Researcher: The site on this bacterial Roadblock/LAMTOR2 domain-containing protein sets oily helical side chains beside polar and charged ones. How can a minibinder cover the first kind while accommodating the second?

The target is: MLPEALLDRIFQLSPRVRYAAVRVGTQLWVRQREGIANASAAETDRFEELLVNPALLTLVTQRGAIDCGGARCLLVRYGQCFQFVRAWADGHVSVALDPAADVIGLAGQLDGLLEGMAS

The starting binder is: SSERMEQLKDLAASAGMAYALMVYDLTDEQMAKVEIEVEANDEEETMDLTITVPESAVAKLSEEEQEELLDVIIKLFKSKGVDVTIEVVFKN

This is the structural model for those sequences.
């Protein structure tokens, strides 16, 4: 319902946001910051957001439910970026951050943004 | 090369598991019963991916959505020069 508006707000959090995606079911909204030379291919983005990230969230959610108070988010360090992933609505939000970013601070801002929209 | 194809086989196996987790609402017991098999033909650059799920698994995606996800895997491997055939099998 609000995927494009959510993307706008995510990109407004920091110039270090390189890419963001919103997934609802199998529907996917993707945005990359202009001027970034290493744009990923559409096939890779779809594989990442429709298969990889949902599988990772499923596993950590199940693990967290045992005795960790659930799962909040994932932070993955890839060679070229940090990637934040969090369940949201009937899907998830994924955000790629420049490695120079204040990743922990931005993760907190992303949590607050996504929690505020839920409440 | 052999190393490239082995890495792609591992990727295909991971894709198969991800498919099962995305498509089916699996309990912990059902998840442990998922089996993924990949058979590769290095000369032809093809792979057969078999995803076995328990018959009791309940899909949380429509047949159309399931086909969309299979196509995602096929197109990813096509972009890497490999033709993948995918079969989903249900077992007791």

Modeller: The structures and binding changes here are all computed, not measured. Initially, binder L11, A15, V72 and L76 surround target F47, while binder A18, L69, V72 and I73 meet target L51. Binder positions 11 to 22 lie in its first helix, and 65 to 80 in its second.

Researcher: With L to I at position 21 and V to I at 72, is binding tightened or loosened?

Modeller: Loosened, the predictions suggest. Binder I21 keeps target A55 and L59 and adds T58. The extra carbon at 72 accompanies a shift from target R46 and L51 to L50, with F47 retained. Crowding there is plausible, but either substitution could be responsible.

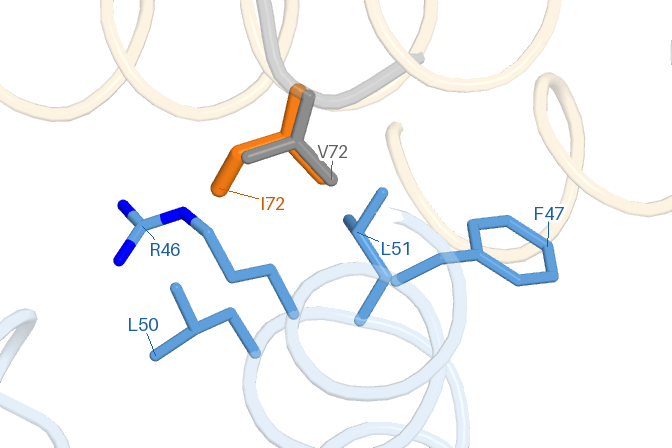
V to I at 72 near target R46, F47, L50 and L51, with the old side chain gray, the new orange and target residues blue. The close-ups each come from a single predicted structure, whose polar contacts are dashed; the text follows the consensus of the predictions, so the two can differ.

Researcher: If the starting binder takes L to I at position 69 and V to E at 72, does binding suffer?

Modeller: Yes, predicted binding suffers badly, and no reliable bound arrangement emerges. Both original residues touch target L51. Burying a carboxylate there is probably costly, even with target R46 nearby.

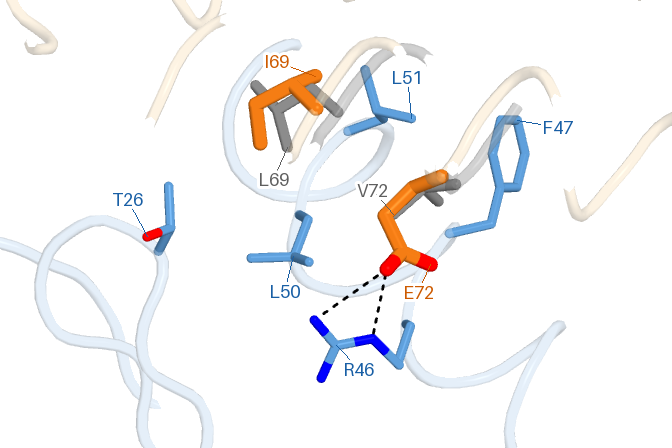
V to E at 72 and L to I at 69, beside target R46, F47, L50 and L51.

Researcher: Is L to R at position 69 a gain or a loss?

Modeller: A predicted loss. Arginine keeps leucine's contacts with target L50 and L51 and adds hydrogen bonds to target T26 and the L50 backbone. However, it approaches the likewise positive target R23, and binder E68 loses its hydrogen bond to target T26. Those costs may outweigh the new bonds.

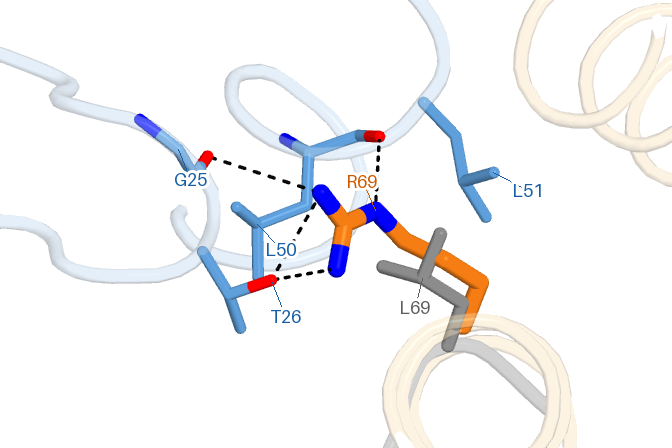
L to R at 69, beside target T26, L50 and L51.

Researcher: How do L to Y at position 21, E to A at 68, L to F at 69 and L to N at 76 alter recognition?

Modeller: Modelled recognition worsens sharply, leaving the binder's placement uncertain. Alanine cannot make glutamate's hydrogen bond to target T26, asparagine offers target F47 less oily surface, and the rings need more room. Any of these might contribute.

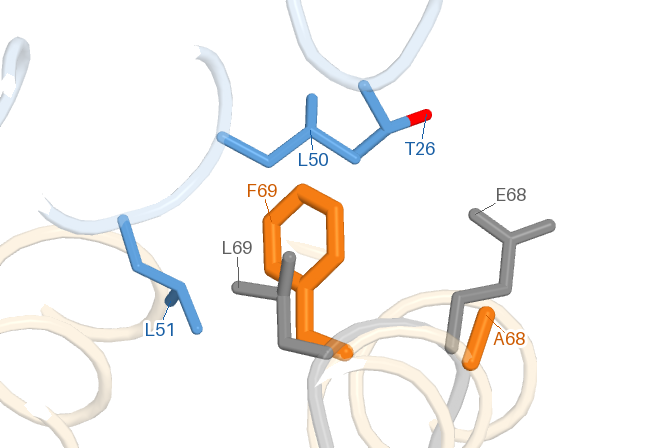
L to F at 69 and E to A at 68, beside target T26, L50 and L51.

Researcher: With L to P at position 26, L to V at 61, L to I at 69 and L to M at 76, does binding tighten or loosen?

Modeller: It is predicted to loosen greatly, with no dependable complex to inspect. Binder loop residues 26 and 61 originally only graze the target, whereas 69 and 76 cover target L50, L51 and F47. Either disturbed packing or an altered loop could explain it.

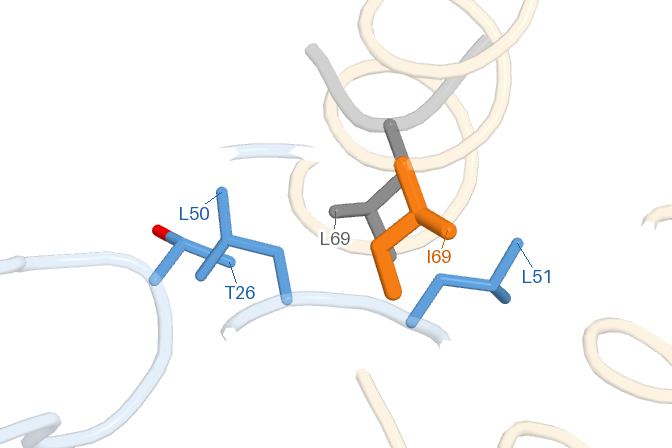
L to I at 69, beside target T26, L50 and L51.

Researcher: Would binding suffer with L to H at position 21, E to I at 65, L to A at 69 and V to L at 72?

Modeller: Yes, severely in the prediction, and the new contacts cannot be trusted. Alanine may leave a gap over target L50 and L51, while histidine brings polarity toward target A55 and L59. The starting binder remains the best design so far.

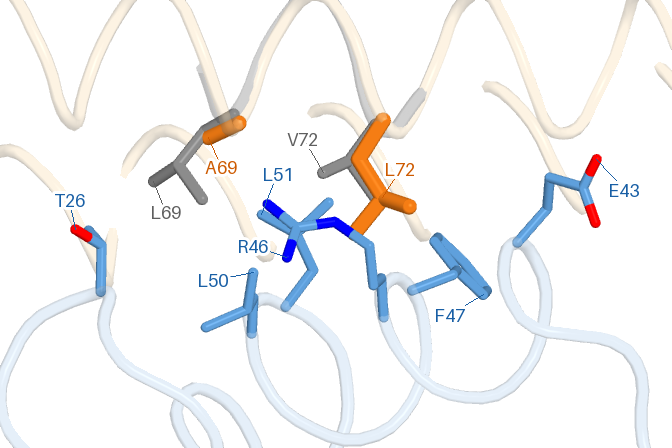
V to L at 72 and L to A at 69, overlaid on the earlier design's pose near target F47, L50 and L51.

Researcher: Are M to L at position 22, E to D at 65, V to A at 72 and L to Y at 76 together a gain or a loss?

Modeller: A computed gain, making this the best design so far. Binder L22 exchanges target R23 for L51 and keeps P54. The shorter acid at 65 gains a hydrogen bond to target T26. Binder A72 retains only target R46, while binder Y76 reaches target T44 as well as F47. Binder A18 and L21 lose their packing. A small residue one turn from a large ring may fit this surface better, though no substitution is isolated.

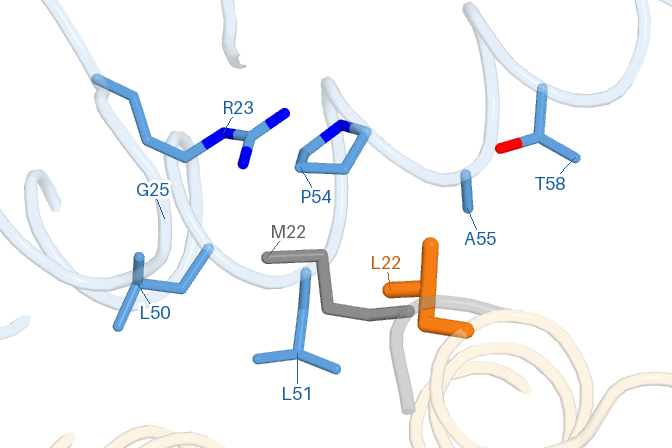
M to L at 22, beside target R23, L51 and P54.

Researcher: Building on that, how does D to P at position 10 alter recognition?

Modeller: Predicted recognition improves, and the proline is carried forward. Neither residue at this first-helix position has a steady contact with the target, so the contacts do not explain it. Proline usually strains helices, so I would not generalise.

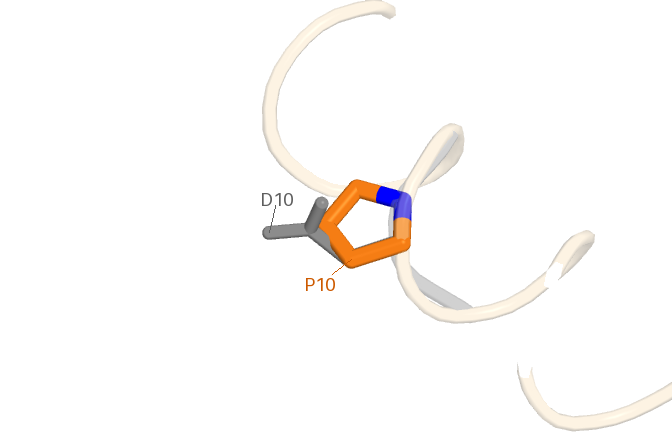
D to P at 10, with no target residue near enough to draw.

Researcher: With A to V at position 72, K to G at 75, Y to L at 76 and V to Y at 89, is binding tightened or loosened?

Modeller: Loosened, as modelled. Valine regains target F47, L50 and L51 contacts, but leucine gives up target T44, and binder D65 loses its hydrogen bond. Glycine, still only brushing target E43, may soften the helix, while strand position 89 makes no lasting contact. More packing at one position need not improve the whole design.

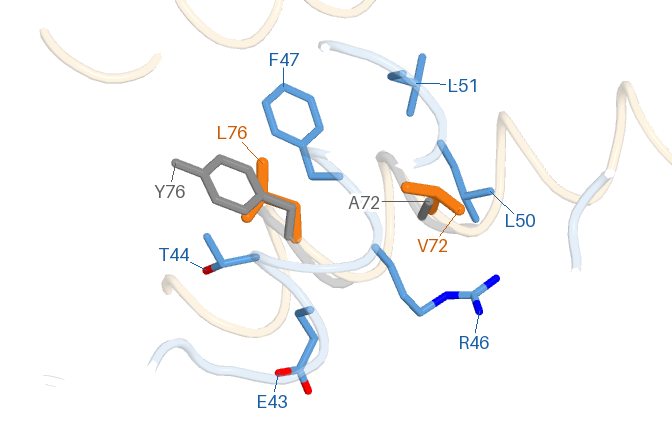
A to V at 72 and Y to L at 76, beside target T44, R46, F47 and L51.

Researcher: Does binding suffer given D to T at position 65 and I to M at 73?

Modeller: Yes, it is expected to. Threonine still rests against target T26 but lacks aspartate's hydrogen bond. Methionine keeps target L51 and adds F47. The lost bond or the cost of ordering a flexible side chain could be responsible.

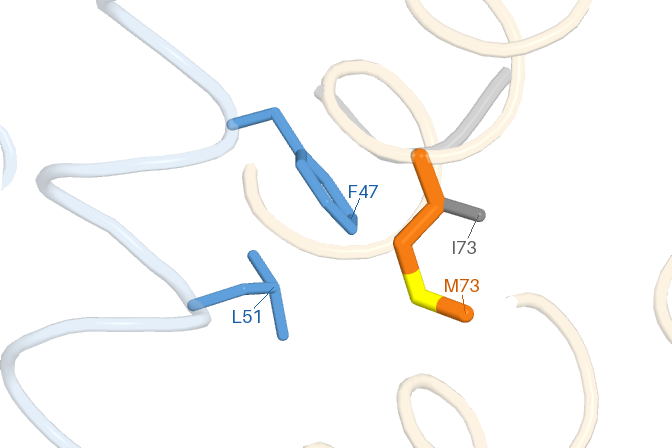
I to M at 73, beside target F47 and L51.

Researcher: Is the design with Y to H at position 19, L to A at 22, D to E at 65 and Y to Q at 76 a gain or a loss?

Modeller: A modelled loss. Position 19 only skims target L51 either way. Alanine largely withdraws from target L51 and P54, and glutamate loses the hydrogen bond to target T26. Glutamine keeps target F47 and hydrogen-bonds to target T44, and binder A18 and L21 recover their packing, but apparently these do not compensate.

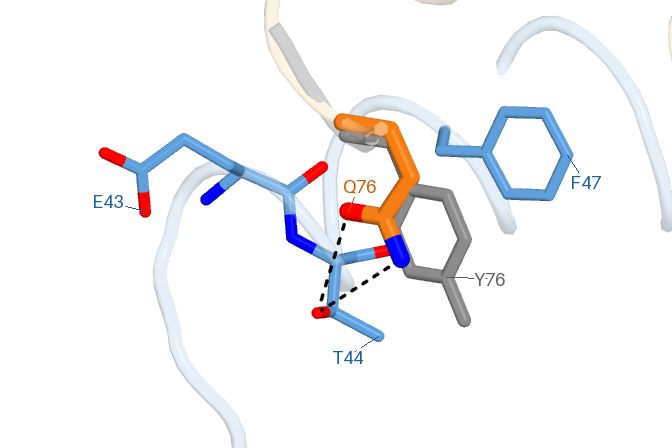
Y to Q at 76, beside target E43, T44 and F47.

Researcher: What happens to recognition with L to E at position 11, A to F at 15, A to E at 72 and K to R at 75?

Modeller: It is predicted to worsen greatly, with no credible docking. Binder L11 and A15 normally lie against target F47, and binder A72 against target R46. Adding acids and a bulky ring probably disrupts that snug enclosure.

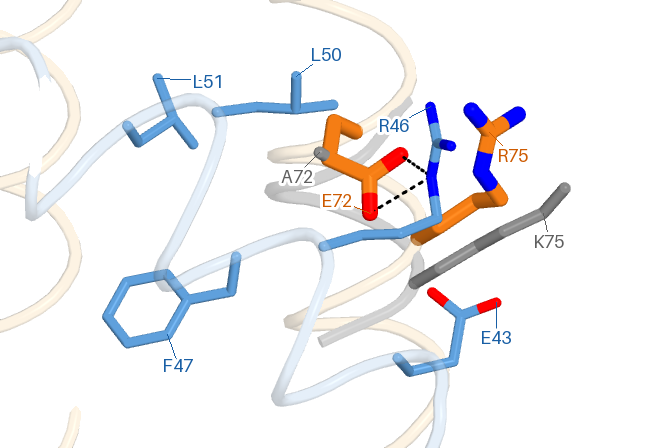
A to E at 72 and K to R at 75, beside target E43, R46 and F47.

Researcher: With E to G at position 29 and Y to F at 76, does binding tighten or loosen?

Modeller: It tightens in the prediction, and both join the best design so far. Phenylalanine keeps target T44 and F47, suggesting that this packing needs no hydroxyl, and binder L21 regains target A55. Loop position 29 has no steady contact before or after, but could contribute indirectly.

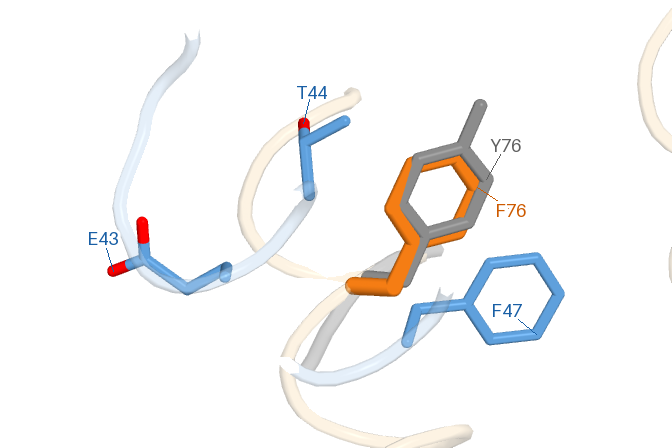
Y to F at 76, beside target E43, T44 and F47.

Researcher: Would binding suffer from L to I at position 69 alone?

Modeller: Yes, computed binding weakens. Leucine sits against target L51, whereas isoleucine only grazes target T26, L50 and L51. Binder A18 gains target L51, but binder L21 loses target A55. Since the two side chains are isomers, shape probably matters here beyond oiliness.

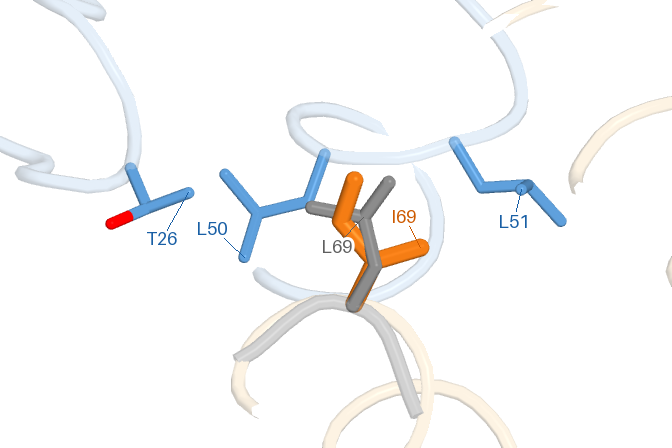
L to I at 69, beside target T26, L50 and L51.

Researcher: Are A to P at position 18 and L to H at 22 a gain or a loss?

Modeller: A large predicted loss, without a convincing bound structure. Proline may distort the first helix where it passes target L51 and A55, and histidine puts a polar ring where leucine covers target L51 and P54.

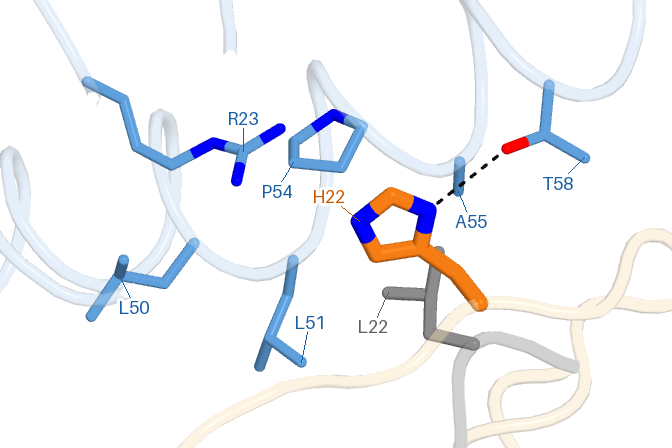
L to H at 22, beside target R23, L51, P54 and A55.

Researcher: How does recognition change with A to L at position 15, L to I at 22, A to G at 72 and K to Y at 80?

Modeller: Modelled recognition is far worse, and the binder cannot be placed reliably. Leucine may crowd target F47, isoleucine may fit target L51 and P54 poorly, and glycine may weaken the helix. Binder K80 originally just brushes target T44. Their effects cannot be separated.

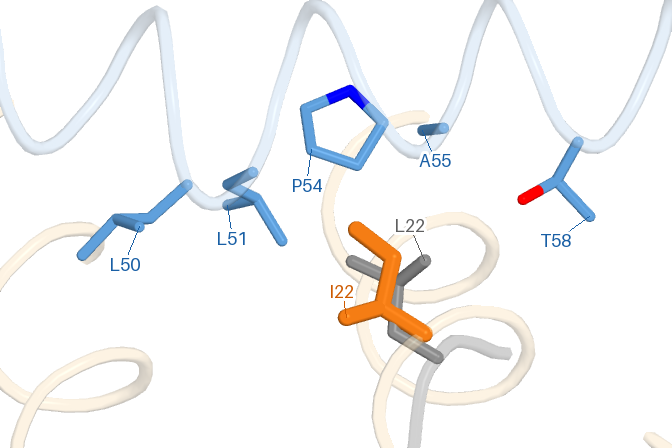
L to I at 22, beside target L50, L51 and P54.

Researcher: Which design is best overall?

Modeller: The one carrying P10, L22, G29, D65, A72 and F76. It has a confidently modelled interface and is predicted to bind far better than the start.

Its sequence is: SSERMEQLKPLAASAGMAYALLVYDLTDGQMAKVEIEVEANDEEETMDLTITVPESAVAKLSEEDQEELLDAIIKFFKSKGVDVTIEVVFKN

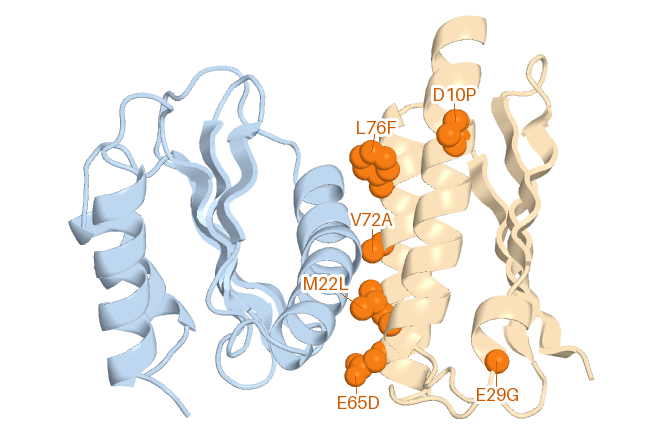
The final complex, with the target pale blue, the binder pale orange and side chains that differ from the start as orange spheres.

Researcher: What does this target want from a binder?

Modeller: The predictions favor closely fitted hydrophobic cover for target F47 and L51. Binder L11, A15, I73 and an aromatic ring at 76 surround the former, and binder L22, L69 and I73 cover the latter. Binder L21 extends the patch to target A55 and T58, and a small alanine at 72 meets target R46. At the rim they favor acids, with binder D65 hydrogen-bonding to target T26 and binder E68 forming a salt bridge with target R46.

They disfavor arginine or isoleucine at binder position 69. Less certainly, because these substitutions come in groups, they argue against acids at 11 and 72, bulk at 15 and 72, proline at 18, and replacing leucine at 22 with something small, polar or differently branched.